Designing a minibinder against a CoA-binding protein

The target is a CoA-binding protein from a Planctomycetota bacterium. Its sequence, possibly a single domain, is: MPQADSVQILKDCRTLAIVGLSNNPERVSNSVCAYMRQHGYRIIGVNPNYPEVFGETCYPSLSEMPKEVRDEVELVVVFRRPEEVPELLTECADLGLSKVWLQLGVASVVALEIAEKRNLEIVEEQCLMVVHSLYSSP

The site combines nonpolar residues, including V28, L104, M129 and V130, with polar loops carrying the positively charged R27 and R81 and the negatively charged E26 and E125.

The starting binder has 64 residues, forming two helices joined by an acidic loop: SEEERREREEKIRGIILSLEWFIKFVEARLSGGGDDDDDDDEMSNEEYIAEARKRIAMYRRALQ

Backbone model:
């Protein structure tokens, strides 16, 4: 299965739905997304634990995101443990959210099989901040 | 070709540097020792560092 070009995805996408975005500044998900937000990315949190993150509404799931908001999402980014990801990728495919970024440590064999079967465009096992810093370095 | 090999190696070295930067970024945040954590569904900071180190080792081996 061909992996999507991570740099091109970050150049092409600006509105990110972050599944598993923590409101705790000491968590990687929060720190990475704060970095991305400072560099012009719109961050929409998806986590049942919080009503808001970064001053924007945080939705309990992708399915509970209003269609008008979901239509703006250009990339789904996942900060979840691997066992939770297969169901999430099925949800993405069912909702027509075809571009998915799996953060470091998130992928599994089962998840990648679903992505292939459902024709999802996947970045595997990379950090948004790391990739952004590579292409923004002179 | 030699040009293709050089381009691949330069990309790999850039990835290694960025992963090293990521590790320092995460390590700077470990001093807080956060005790309030409702997000057990995300890897811990220590787990992220371990994963990044594993990838650095993999990429360094690829520079042979």
């Amino acid at each position: 299965m061909p992996q999507a070009d991570s740099v091109q995805i970050l150049k092409d996408c600006r509105t990110l739905a972050i599944v598993g975005l923590s409101n705790n500044p000491e968590r990687v998900s929060n720190s990475v997304c704060a970095y991305m937000r400072q560099h012009g990315y719109r961050i929409i949190g998806v986590n049942p634990n919080y009503p808001e993150v970064f001053g924007e509404t945080c939705y309990p799931s992708l399915s509970e995101m209003p269609k008008e908001v979901r239509d703006e999402v250009e990339l789904v980014v996942v900060f979840r443990r691997p066992e939770e990801v297969p169901e999430l990728l099925t949800e993405c495919a069912d909702l027509g959210l075809s571009k998915v970024w799996l953060q470091l440590g998130v992928a599994s064999v089962v998840a990648l099989e679903i992505a292939e079967k459902r024709n999802l465009e996947i970045v595997e096992e990379q950090c948004l901040m790391v990739v952004h810093s590579l292409y923004s370095s002179p | 070709s030699e040009e293709e090999r050089r381009e691949r190696e330069e990309k790999i070295r850039g990835i290694i540097l960025s992963l090293e930067w990521f590790i320092k970024f995460v390590e700077a945040r470990l001093s807080g020792g956060g005790d309030d954590d409702d997000d057990d569904d995300e890897m811990s900071n220590e787990e992220y560092i371990a994963e990044a180190r594993k990838r650095i080792a993999m990429y360094r081996r690829a520079l042979q």

All structures and binding outcomes here are computed predictions, not measurements.

1. Would you keep D39W+E47L or drop it? Drop it; predicted binding suffers. In the starting binder, loop residue D39 hydrogen-bonds to the target's S22, N47, N49 and Y50, while E47 in the second helix forms a salt bridge with target R81. Nonpolar replacements probably suit these polar partners poorly, though the variant cannot be placed reliably.

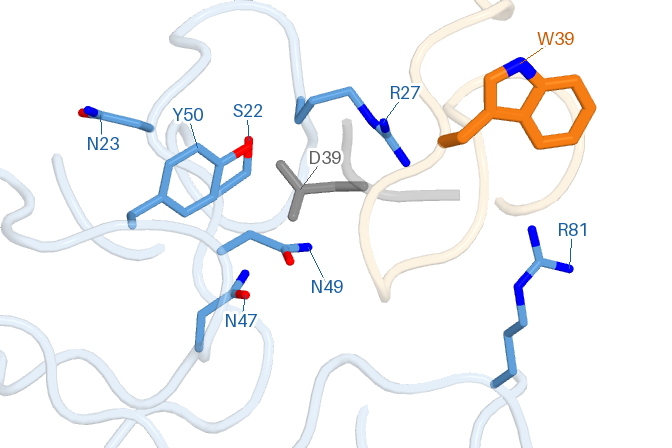
D39W is shown near target S22, N47, N49 and Y50, with the old side chain gray, the new one orange and target residues blue. These views use one predicted model apiece and draw its polar contacts as dashes; the discussion ignores those that don't recur across predictions.

2. Before anyone orders D39S+E42K, is it expected to bind better or worse than the running best? Worse. Binder loop residue E42 lies against target R27 and hydrogen-bonds to the side chain and backbone of target S29. Lysine reverses its charge, while serine shortens binder position 39. Either could hurt, but the new contacts are uncertain.

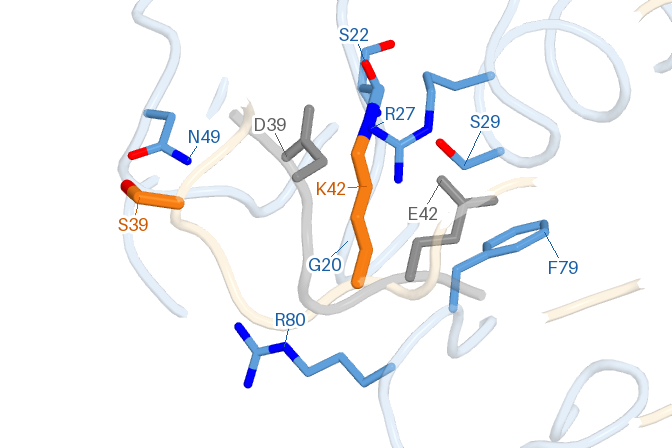
E42K and D39S are shown with target S22, R27, S29 and N49.

3. How does E10Q+S18E+N45H fare against the running best? It fares better in the prediction, and all three substitutions carry forward. On the binder's first helix, S18 touches only target V130; E18 keeps that contact and hydrogen-bonds to target Q126 and Y135. Its longer reach is the likeliest explanation, though not isolated here. Binder position 10 has no lasting contact either way, and H45 preserves N45's bond to the target's E26 backbone.

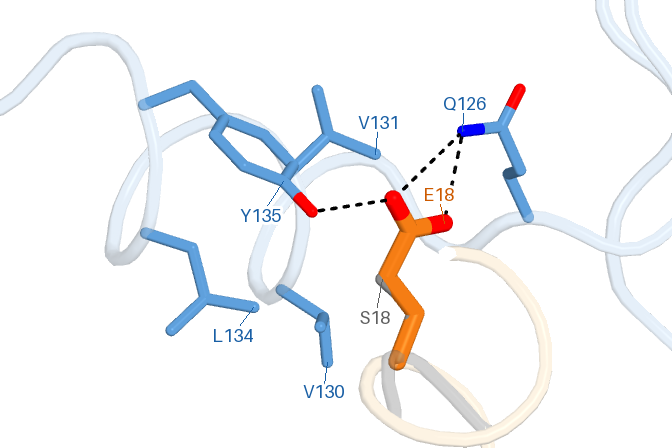
S18E is shown with target Q126, V130 and Y135, the old binder overlaid on the new pose.

4. Is I15V+F25L a gain, a loss or neutral for binding? A predicted loss. In the first helix, F25 rests against target S31, V32 and M129, whereas the smaller leucine reaches only M129. Binder E18 also loses its bond to target Q126. Neither residue at binder position 15 makes steady contact, but this trial cannot separate the two substitutions.

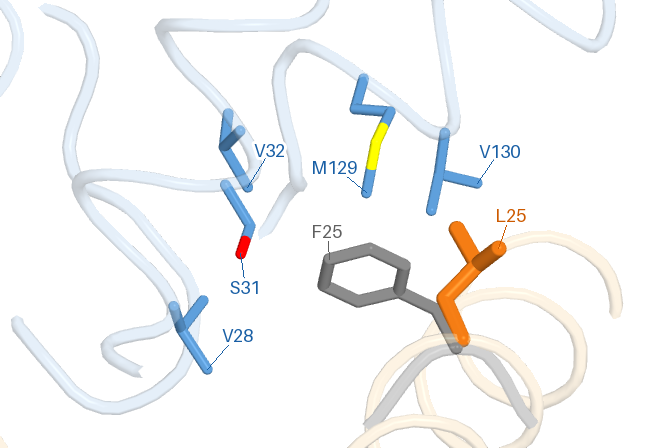
F25L is shown with target S31, V32 and M129.

5. How would you rate R29H+E42Q+M43E? Very harmful, by prediction. Beforehand, binder R29 hydrogen-bonds to target S31, E42 engages target R27 and S29, and M43 touches target G105. The variant has no dependable placement. Removing the charge at 42 or adding one at the nonpolar 43 could plausibly unsettle the binder's loop.

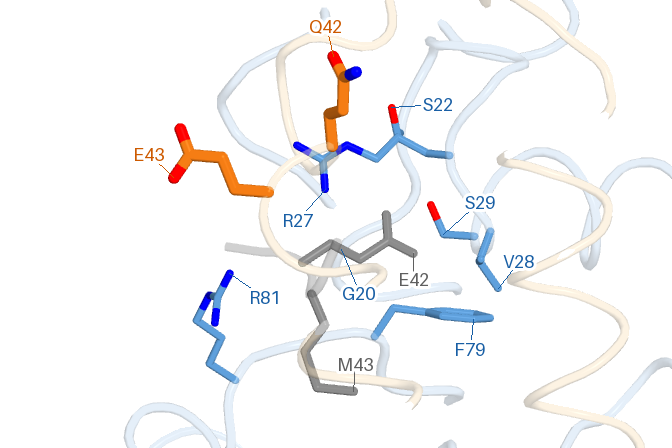
E42Q and M43E are overlaid on the earlier design's pose, near target R27, S29 and R81.

6. Hypothetically, would G34T+E42W make binding worse or better? Worse, as modelled. In the loop, T34 loses glycine's backbone bond to target N24. W42 leaves target R27 and S29 to lie against R80, R81 and P82. The binder shifts, and its E18 loses the bonds to target Q126 and Y135, suggesting that the bulky ring cannot fit where glutamate does.

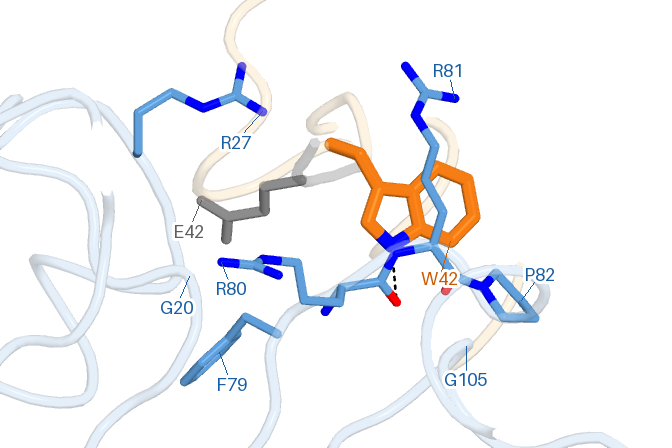
E42W is shown with target R27, R80, R81 and P82.

7. Should D40A be kept or dropped? Either way; predicted binding hardly shifts, and the running best retains D40. This loop position bonds to target R81 through its backbone, which alanine does too. The acidic side chain therefore seems dispensable in this design.

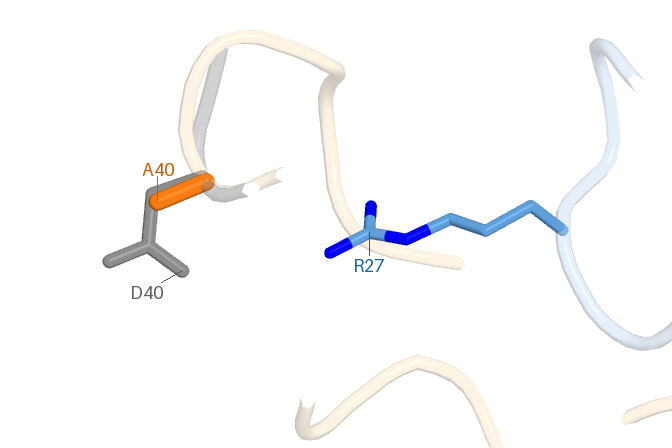
D40A is shown beside target R27.

8. If I order F25M+E42A, should I expect better or worse binding than the running best? Far worse; predicted binding drops sharply. Methionine removes the binder's aromatic ring from beside target S31, V32 and M129, and alanine cannot supply E42's side-chain bonds to target S29. Both losses may matter, but no trustworthy bound structure emerges to distinguish them.

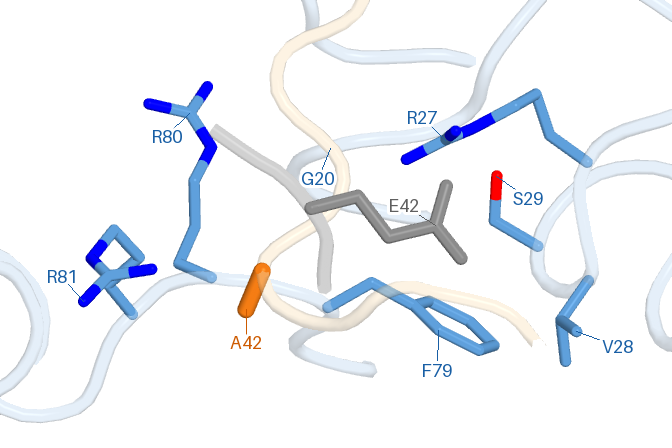
E42A is shown with target R27, S29 and R81.

9. How does E42H+E47R fare? It is predicted to fare worse. Binder H42 settles against target R80 and R81, abandoning S29, while binder R47 loses glutamate's salt bridge to R81. The binder again shifts and loses E18's bonds to target Q126 and Y135. Removing acids near the target's arginines probably weakens the charge match.

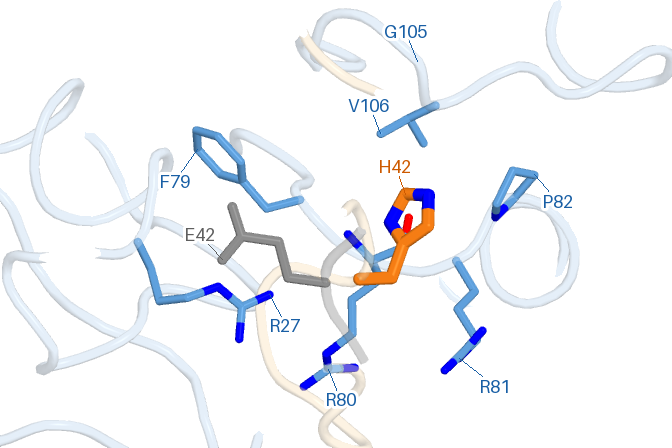
E42H is shown with target R27, R80 and R81.

10. Does R29M+D35N count as a gain, a loss or neutral? A computed gain, and both substitutions join the running best. Near the end of the first helix, M29 trades arginine's hydrogen bond to target S31 for packing against E26, R27, V28 and S31. A flexible, uncharged chain may sit more comfortably beside target R27. In the loop, position 35 switches its backbone bond from target R27 to N24, and binder D36 picks up R27, so either substitution could contribute.

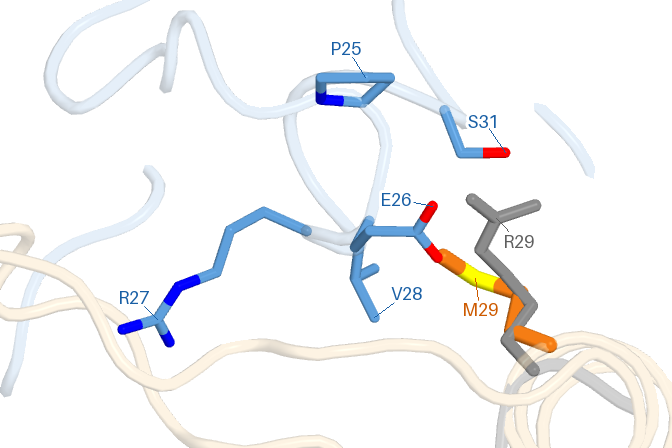
R29M is shown with target E26, R27, V28 and S31.

11. How does K11V+R55H rate as a modification? Most likely harmful, the prediction says. In the second helix, H55 still hydrogen-bonds to target E125 and adds contact with L104, but R55's salt bridge is gone. Mostly neutral histidine may be a poorer partner for that acid. Binder V11 also loses lysine's glancing contact with target Q3, and binder E18 loses its bonds to target Q126 and Y135.

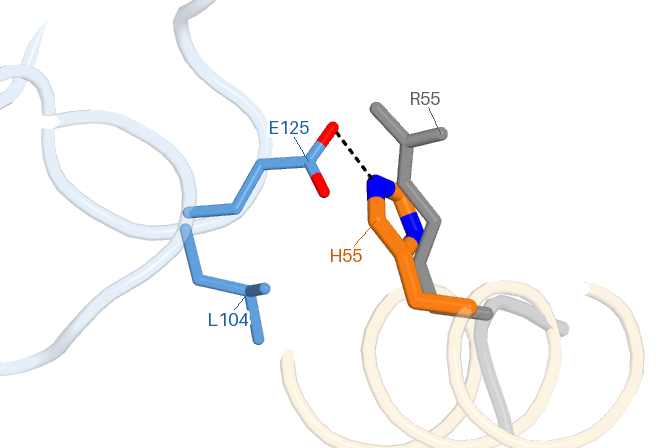
R55H is shown with target L104 and E125.

12. Would F25L alone make the binder worse or better? Neither, as computed, so F25 stays. Leucine again keeps target M129 while losing S31 and V32, suggesting that the ring is not essential here. That points toward I15V as the cost in trial 4, although the surrounding design has since changed.

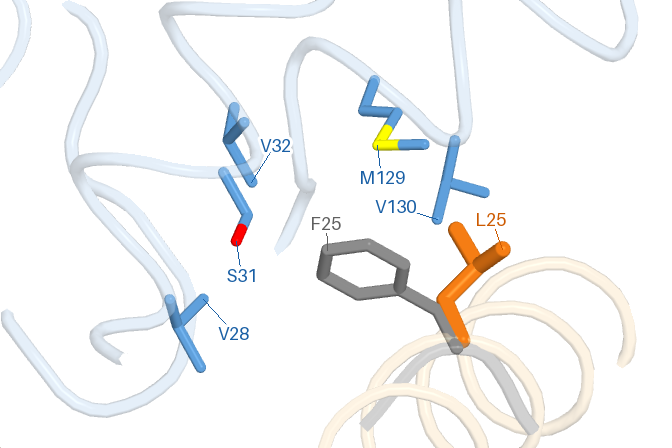
F25L is shown with target V28, S31, V32 and M129.

13. Would you keep G34A+M43Y or drop it? Keep it; predicted binding improves, making this the running best. In the loop, Y43 retains methionine's contacts with target R27 and G105, leans against R81 and hydrogen-bonds to the G105 backbone. A ring tipped with a hydroxyl suits both new roles. Binder position 34 only grazes target E26 before and after, so tyrosine is the likelier contributor, though untested alone.

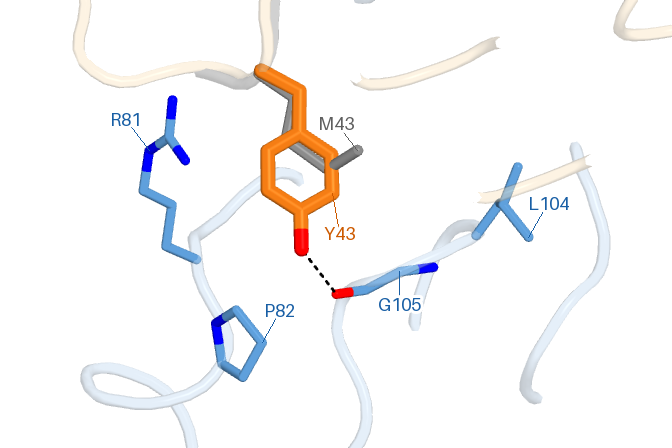
M43Y is shown with target R81 and G105.

14. Supposing I order E18F+E42L+S44L, will it bind better or worse than the running best? Much worse, according to the prediction. Phenylalanine cannot reproduce binder E18's hydrogen bonds to target Q126 and Y135, nor leucine those from binder E42 to target S29. Binder S44 merely brushes target R27 beforehand. Lost polar bonds are a plausible cause, but the variant's placement is unresolved.

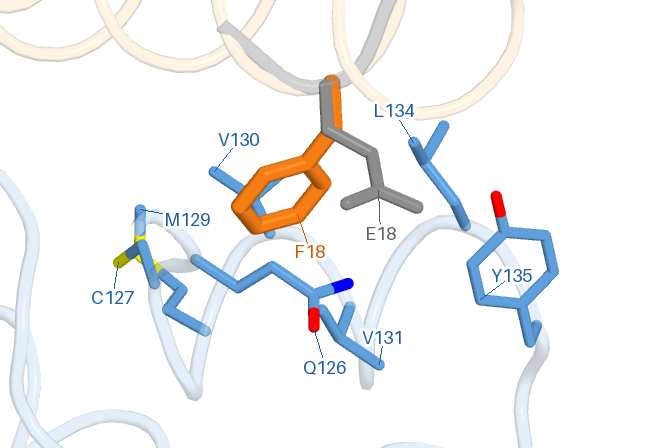
E18F is overlaid on the earlier design's pose, near target Q126, V130 and Y135.

15. How does I15L fare compared with the running best? It fares better as modelled and is carried forward. On the first helix, I15 scarcely reaches target E125, whereas L15 nestles against target Q126. Leucine branches farther from the backbone, which may improve the fit and favor the helix, even though binder Y59 loses its contacts with target E125.

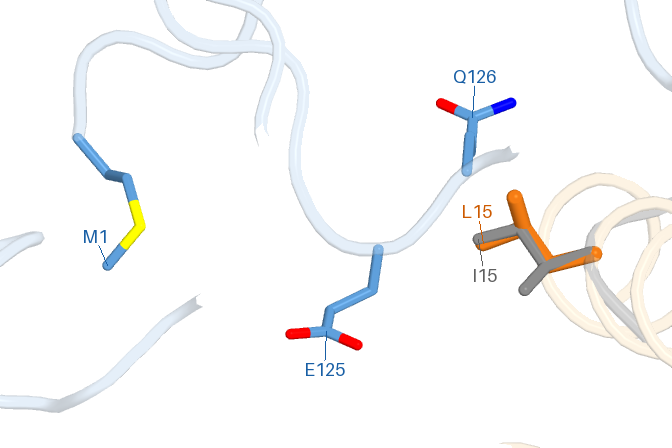
I15L is shown with target E125 and Q126.

16. Would you call E47Y a gain, a loss or neutral? A predicted loss, so E47 stays. Tyrosine gives up the second helix's salt bridge to target R81 and finds no steady partner. Because this substitution stands alone, it is good evidence that the charge pair matters.

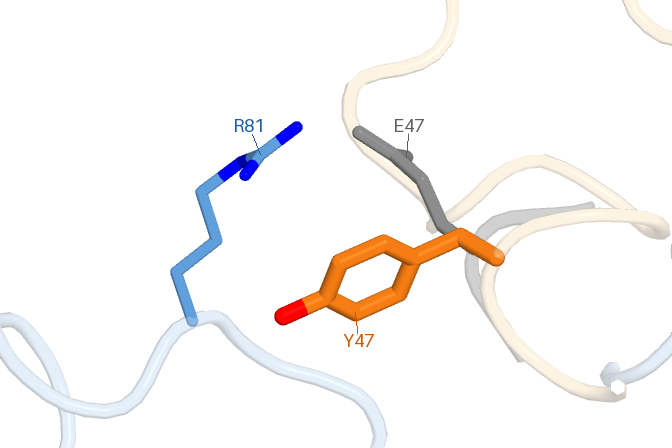
E47Y is shown beside target R81.

The best design overall carries E10Q+I15L+S18E+R29M+G34A+D35N+M43Y+N45H. Its interface is confidently modelled, and it is predicted to bind far better than the start: SEEERREREQKIRGLILELEWFIKFVEAMLSGGANDDDDDDEYSHEEYIAEARKRIAMYRRALQ

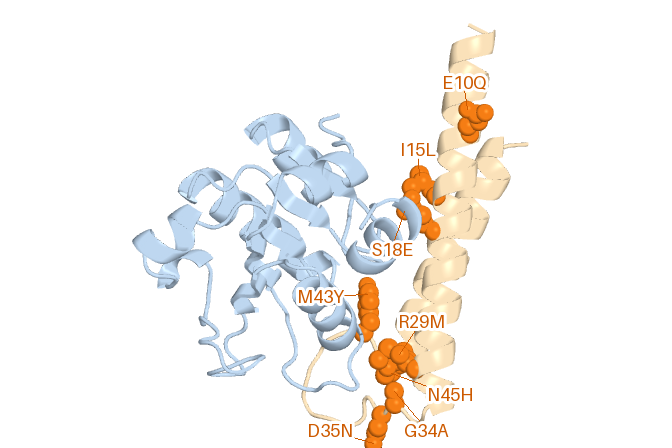
The final complex is shown with the target pale blue, the binder pale orange and side chains that differ from the start as orange spheres.

What does this target want from a binder? The predictions favor a largely nonpolar face on the first helix: L15 against target Q126, F22 against target V28, L104, C127 and V130, phenylalanine or leucine at 25 against target M129, and M29 beside target V28 and S31. Within that face, they favor a long polar side chain, E18, reaching target Q126 and Y135.

In the loop, they favor E42 at target R27 and S29, and Y43 at target R81 and G105. On the second helix, they favor complementary charges, with E47 facing target R81 and R55 facing target E125. Several of these preferences are inferred from grouped substitutions.

The predictions argue against breaking those salt bridges or replacing hydrogen-bonding acids with bulky nonpolar residues. Above all, they favor leaving binder E42 alone: although it is never changed in isolation, every variant that replaces it is predicted to bind worse.